# Tuning a minibinder against a hemerythrin family protein

The target was a hemerythrin family protein: MTLMALINWHTGFETGILSVDVEHREMLKLLNDLHNELCRDPKSNGVIFFLGEVYANIVAHFALEEKIMREIAYDDYRTHKDQHERLLGDIRKIIDDHRGRGYGGAPHLLADLLKDWFEEHFHVYDARLALVSEGRPIS

The starting minibinder was: NNNSPPTPEEKVEIRARIRFLIDTAISFSLEIFPIVSGKGQEKLLFVIREKLEEIRELLKRLKQ

Structure prediction before any mutation:
């Protein structure tokens, strides 16, 4: 069990917005793949690949959510966007540190950081967005 | 509503925002694009397009 997943999917991650939920599942899979690669070989090019994939998925996911929030005039837009910007900054610094080979020596700390962020963002921020967006058309 | 012309202070903020959007899009294309899959590249292109659209709207505001 623990050898296969850092984060297991559960219904608390579902928002009811299909495009968002698809992206949540993709991101969770990538986080688990990154975790496994970090455990296997923390200095591999595979780690850089999975970090890049995670970053690209998160920045695209945030762009989608911000578009939805603008379309519905979401009342908590600023707070939600600030949380997006904090995580993007954290992840980008991690990628840059790994490229420099100066800071990539603690694979469990990186995986734990991403797991904690993923759970907070999906359970708190995206769950509220889903409730507020209920009953509004989302293209 | 963005119908009002921007103040001089708002113009400074708009120019700073445009510069940030450009630098971010360049960083994506130079630093992230080469290390991701084709699927990851498609996601980055979506984001870059959104940023270019924002730049276009901000430029319209500067010309008011």
């Amino acid at each position: 069990m623990t050898l296969m997943a850092l984060i297991n999917w559960h219904t608390g991650f579902e928002t009811g917005i299909l495009s968002v939920d698809v992206e949540h599942r993709e991101m969770l899979k990538l986080l688990n793949d990154l975790h496994n690669e970090l455990c296997r070989d923390p200095k591999s090019n595979g780690v850089i690949f999975f970090l890049g994939e995670v970053y690209a998925n998160i920045v695209a996911h945030f762009a989608l959510e911000e578009k939805i929030m603008r379309e519905i005039a979401y009342d908590d837009y600023r707070t939600h966007k600030d949380q997006h910007e904090r995580l993007l900054g954290d992840i980008r610094k991690i990628i840059d540190d790994h490229r420099g080979r100066g800071y990539g020596g603690a694979p469990h700390l990186l995986a734990d950081l991403l797991k904690d962020w993923f759970e907070e963002h999906f359970h708190v921020y995206d769950a509220r967005l889903a409730l507020v967006s209920e009953g509004r058309p989302i293209s | 509503n963005n119908n009002s012309p921007p103040t001089p202070e708002e113009k400074v903020e708009i120019r700073a925002r445009i510069r940030f959007l450009i630098d971010t899009a360049i960083s994506f294309s130079l630093e992230i694009f080469p290390i991701v899959s084709g699927k990851g590249q498609e996601k980055l292109l979506f984001v870059i397009r959104e940023k270019l659209e924002e730049i276009r709207e901000l430029l319209k505001r500067l010309k008011q």

All structures and outcomes below are a structural model's predictions, and none was measured.

## Trial 1: V36K

Each swap was made on the best design so far, the baseline, which at first was the starting design. V36K put lysine in the loop between the binder's two helices, where valine had rested against target G52 and E53.

The likely effect of V36K, as modelled, was much weaker binding. No reliable bound arrangement emerged. Lysine could in principle have paired with target E53, but the close fit over G52 probably required a compact, nonpolar side chain. Valine stayed.

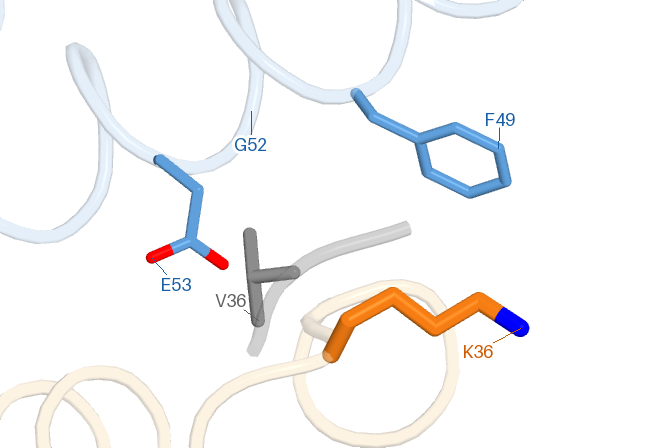
V36K, with the old side chain in gray, the new one in orange and target F49, G52 and E53 in blue. Here and below, any dashes link polar atoms that lie close in one sampled model; the text counts only contacts that most of the models share.

## Trial 2: I32V

I32V removed one carbon from a binder residue in helix 1 that lay against target Y55 and R92.

The binder with I32V was predicted to underperform the baseline. Valine still met target Y55 but no longer reached R92, and binder I35 lost its contact with target I48. The extra carbon apparently helped fill this patch, and isoleucine was kept.

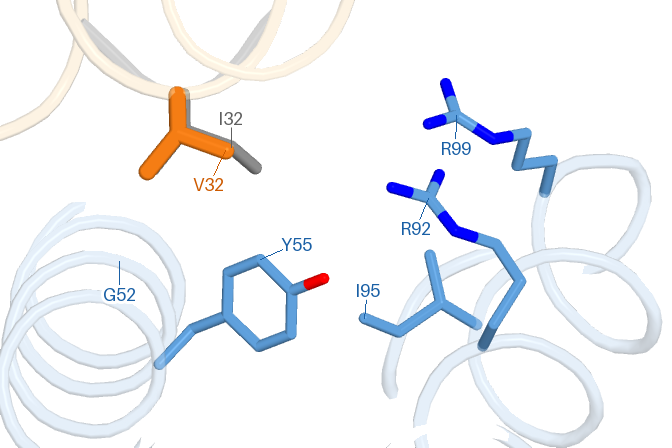
I32V beside target G52, Y55, R92, I95 and R99.

## Trial 3: V47M

In binder helix 2, V47 sat against target V59 and A60. V47M supplied a longer, more flexible nonpolar chain.

Owing to V47M, the modelled complex weakened greatly. The binder could not be placed with confidence, perhaps because methionine needed more room than the facing helices allowed. The swap was dropped.

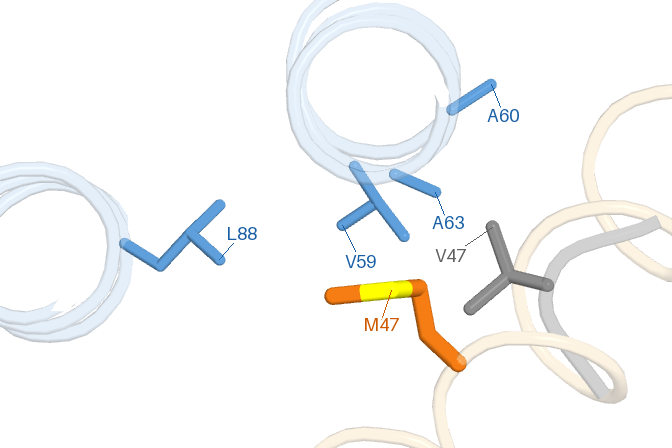
V47M near target V59, A60, A63 and L88.

## Trial 4: V47A

V47A cut the same valine, the partner of target V59 and A60, down to a methyl group.

Relative to the baseline, V47A made the design a better predicted binder. Alanine still touched target V59, while binder E50 gained a contact with target A63 and binder E54 a salt bridge with target K81. A smaller residue probably let helix 2 settle closer, which also fitted the methionine result. V47A entered the baseline.

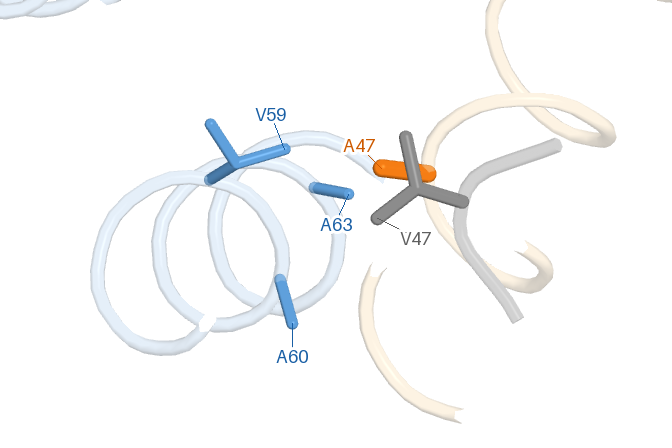
V47A facing target V59, A60 and A63.

## Trial 5: P34G

Binder P34, near the end of helix 1, only grazed target F49. P34G exchanged the most constrained residue for the most flexible.

According to the structural model, P34G sharply decreased binding. The model found no convincing complex. So faint a contact did not explain the loss, but proline may have shaped the backbone leading into the loop. It was retained.

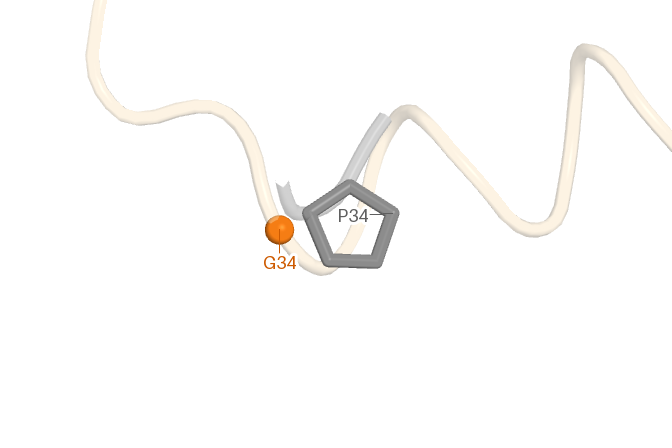
P34G, with the variant superimposed on the earlier design's pose.

## Trial 6: A25Q

A25Q introduced a longer, polar side chain into binder helix 1, where alanine had made no consistent target contact.

The predicted verdict on A25Q was improved binding. Glutamine lightly brushed target Y55, V59, E85, L88 and R92. Binder F28 traded target V59 for R92 and I95, binder E31 moved its salt bridge from target R92 to R99, and binder S27 lost its hydrogen bond to target R92. The benefit may have come from this rearrangement more than from any one glutamine contact. A25Q joined V47A in the baseline.

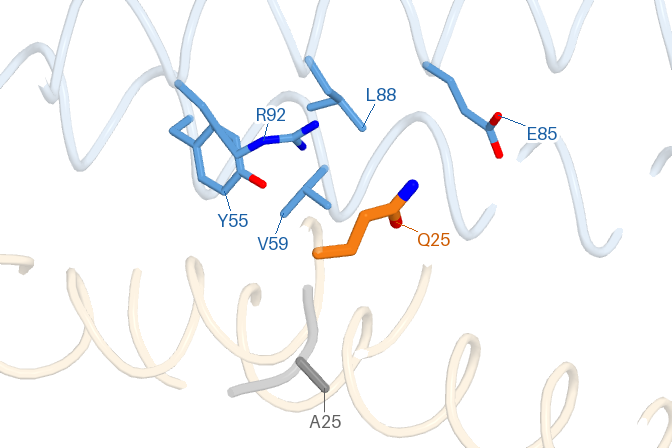
A25Q among target Y55, V59, E85, L88 and R92, with the old binder superimposed on the new pose.

## Trial 7: L44W

Binder L44, in helix 2, nestled against target Y55 and A56. L44W put a broad aromatic side chain there.

The likely effect of L44W was far weaker computed binding. Tryptophan found no lasting contact, binder K43 lost target A56, and binder E54 came near the like-charged target E85. The rigid rings were probably too bulky for the space, so leucine stayed.

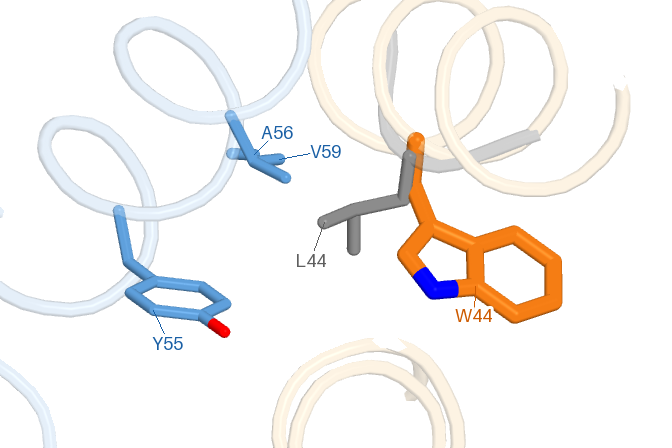
L44W beside target Y55, A56 and V59.

## Trial 8: F20N

In binder helix 1, F20 lay against target E85. F20N replaced its ring with a small polar amide.

The binder with F20N was predicted to fall far short of the baseline. It had no dependable bound position. Asparagine presumably lacked the broad nonpolar face with which phenylalanine could cover the carbon chain of a glutamate. The swap was discarded.

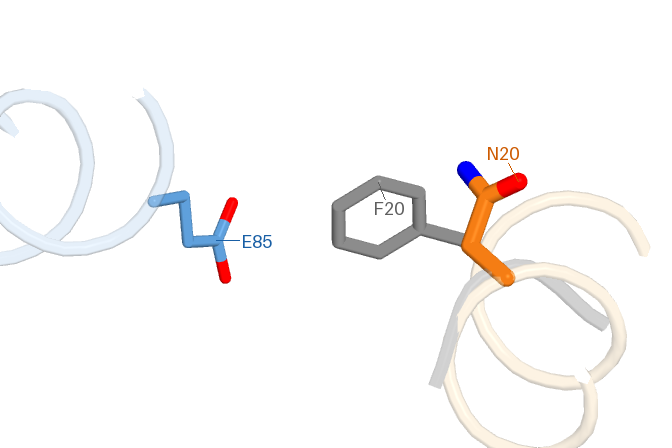
F20N near target E85, with the variant superimposed on the earlier design's pose.

## Trial 9: E31D

Binder E31, in helix 1, formed a salt bridge with target R99 but also sat near the acidic target D96. E31D shortened it and kept its charge.

With E31D, the modelled complex held about as well as before. Aspartate only skimmed target R99, and binder E54 drew near target E85. Losing an attraction and a repulsion at position 31 may have roughly cancelled out. The baseline kept glutamate.

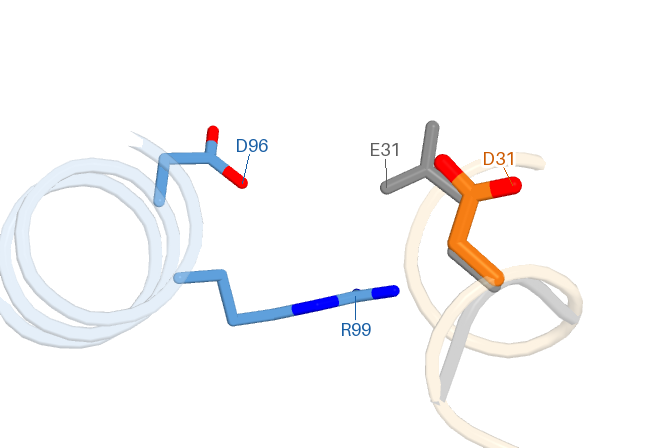
E31D near target D96 and R99.

## Trial 10: Q25M

Q25M put a nonpolar chain of similar length in place of the binder glutamine that brushed target Y55, V59, E85, L88 and R92.

Relative to the baseline, Q25M made the design a poorer predicted binder. Methionine made no persistent contact. Binder F28 slipped from target R92 and I95 back to V59, and binder F20 lost target E85. This suggested that the polar amide mattered beyond length alone, and glutamine remained.

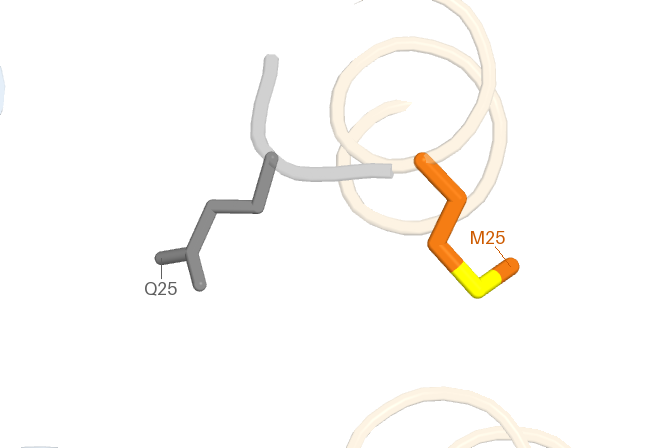
Q25M, with the old binder superimposed on the new pose.

## Trial 11: R17H

Binder R17, in helix 1, paired with target E85 while lying near the positive target K81. R17H substituted a shorter, mostly neutral side chain.

According to the structural model, R17H left binding essentially unaffected. Histidine touched both target residues only faintly. As at position 31, relief from a like charge may have offset a lost salt bridge. Arginine stayed.

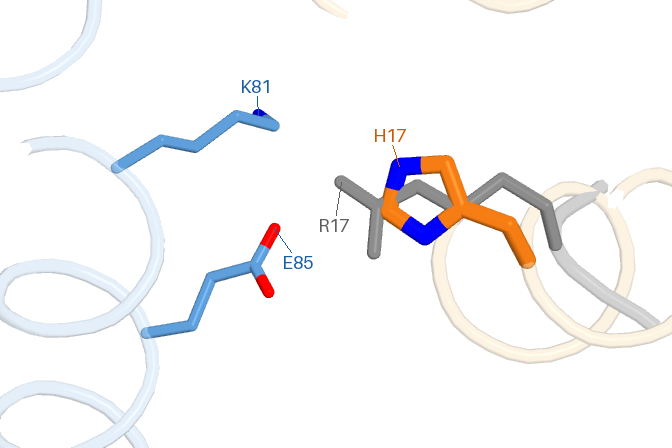
R17H beside target K81 and E85.

## Trial 12: A47R

A47R placed a long, positive side chain where the binder's alanine touched target V59.

The computed verdict on A47R was greatly worsened binding. Arginine kept the V59 contact and formed a salt bridge with target E66, and binder E54 no longer lay near that like charge. However, binder F46 lost target L64, and binder E50 lost its bridge to target K67. The added bulk probably disturbed helix 2 more than one new ion pair could repay. Alanine was kept.

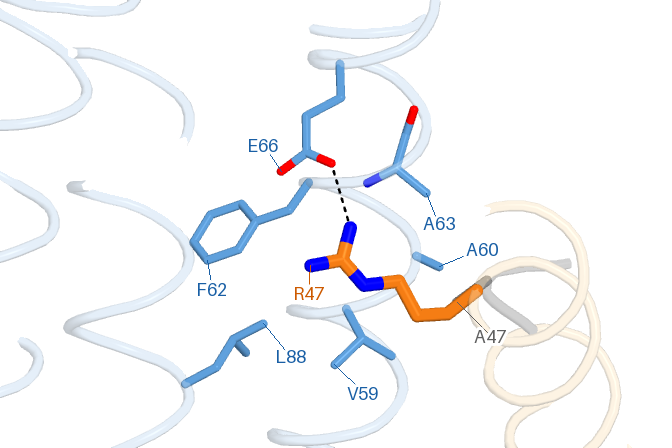
A47R among target V59, A60, F62, A63, E66 and L88.

## Trial 13: F20R

F20R put a positive charge where the binder's phenyl ring leaned on the negative target E85.

The likely effect of F20R, in the model, was much weaker binding. Arginine made no stable contact, and binder R17 lost both its bridge to target E85 and its proximity to K81. Together with F20N, this suggested that ring packing mattered more here than polarity or complementary charge. Phenylalanine remained.

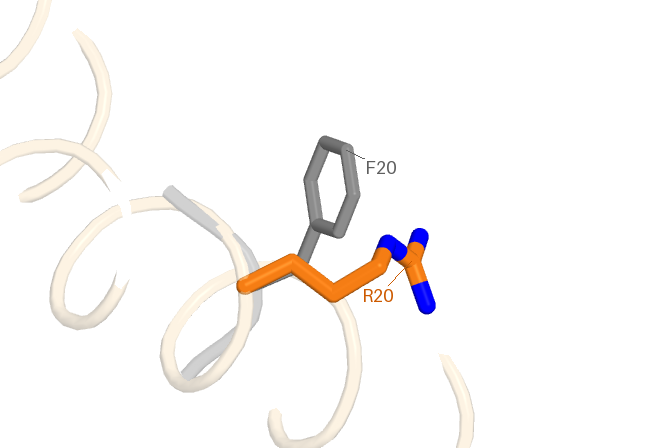
F20R, with the old binder superimposed on the new pose.

## Trial 14: A47K

A47K replaced the binder alanine facing target V59 with lysine, which is positive like arginine but slimmer.

The binder with A47K was expected to underperform the baseline by a wide margin. No trustworthy complex emerged. Methionine, arginine and lysine had now all fared poorly here, pointing to size as the likely obstacle regardless of charge. The swap was dropped.

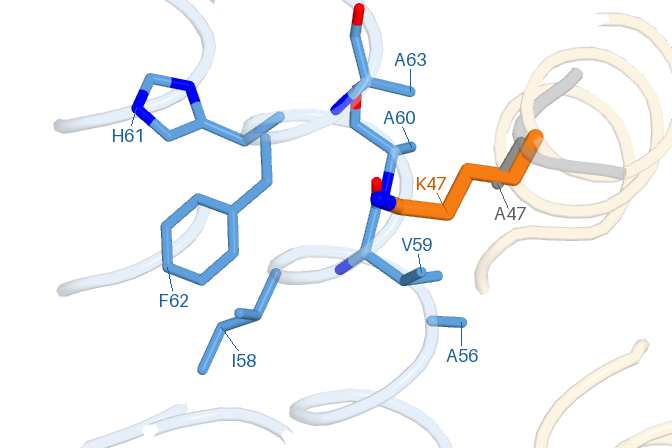
A47K near target A56, V59, A60 and A63, with the variant superimposed on the earlier design's pose.

## Trial 15: K60E

K60E reversed a charge near the end of binder helix 2, where lysine had no regular target partner.

With K60E, the predicted complex stayed about as stable as before. Glutamate found no partner either, so the position probably lay too far from the interface to matter. The baseline was unchanged.

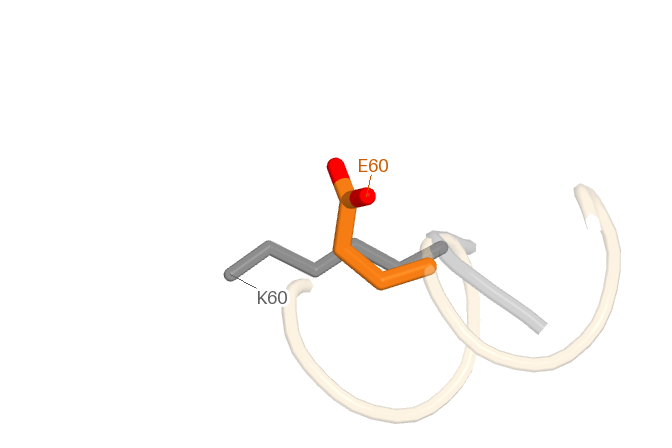
K60E, with no target residue near enough to be drawn.

## Trial 16: K39L

Binder K39, at the start of helix 2, formed a salt bridge with target E26. K39L made this position nonpolar.

Relative to the baseline, K39L made the design a far poorer predicted binder. It docked differently, with leucine against target N45. Either the missing bridge or the new nonpolar surface could have encouraged the shift. Lysine was retained.

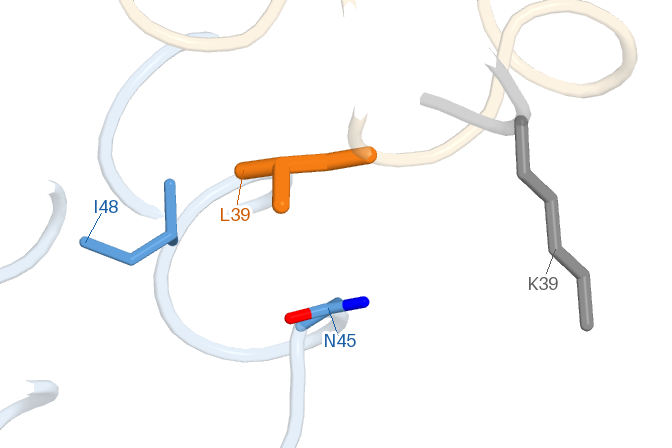
K39L near target N45 and I48, with the old binder superimposed on the new pose.

## Trial 17: K39R

K39R exchanged the same binder lysine, the partner of target E26, for another positive residue.

According to the structural model, K39R left binding about the same. Arginine held no consistent target contact, so the bridge to E26 appeared dispensable. Leucine had more plausibly suffered from replacing a charged, water-friendly residue with a greasy one. The baseline kept lysine.

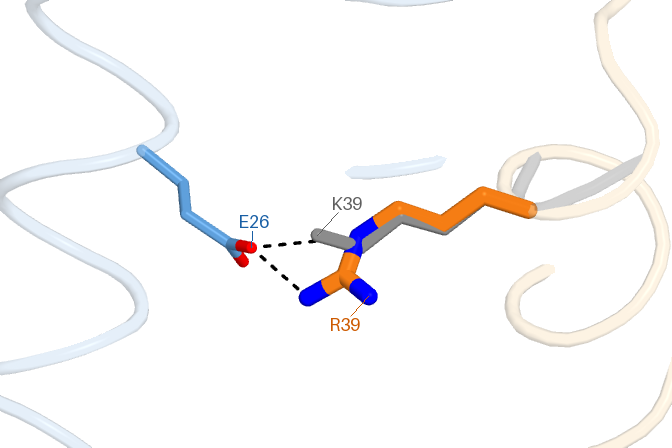
K39R near target E26.

## What this target wants from a binder

The best design carried A25Q+V47A and was predicted to bind far better than the start: NNNSPPTPEEKVEIRARIRFLIDTQISFSLEIFPIVSGKGQEKLLFAIREKLEEIRELLKRLKQ

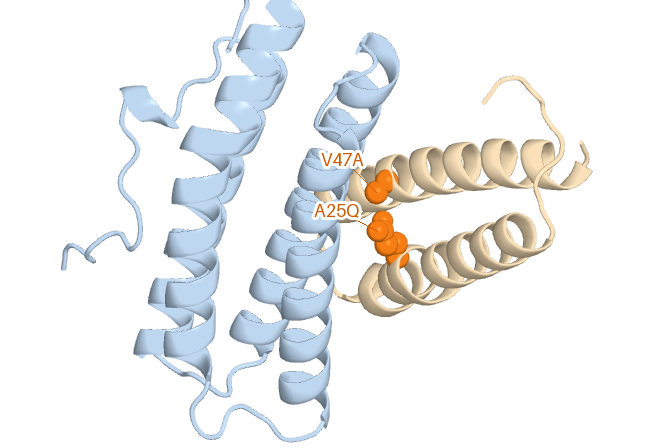
The final complex, with the target in pale blue, the binder in pale orange and the side chains of A25Q+V47A as orange spheres.

The predictions favored a closely fitted nonpolar core. Binder F28, I32 and L44 gathered around target Y55, while binder I35 and V36 covered target I48, G52 and E53. Within that core, they favored isoleucine over valine at 32, valine over lysine at 36 and leucine over tryptophan at 44. Binder position 47, facing target V59, did best with tiny alanine. In helix 1, the preferred residues were aromatic F20, polar Q25 and rigid P34, although the last two scarcely touched the target.

Polar contacts surrounded the core, including binder S37 with target E53, binder K43 with target E26 and N57, and binder E50 with target K67 and R70. No swap tested these directly. The salt bridges from binder positions 17, 31 and 39 could each be lost at little predicted cost, though 39 fared far better with a positive residue than with leucine.

The predictions argued against long side chains at binder position 47, polar replacements at 20 and glycine at 34. They also warned against adding a charge merely because the target offered an opposite one nearby: V36K, F20R and A47R each did so, and each sharply lowered predicted binding.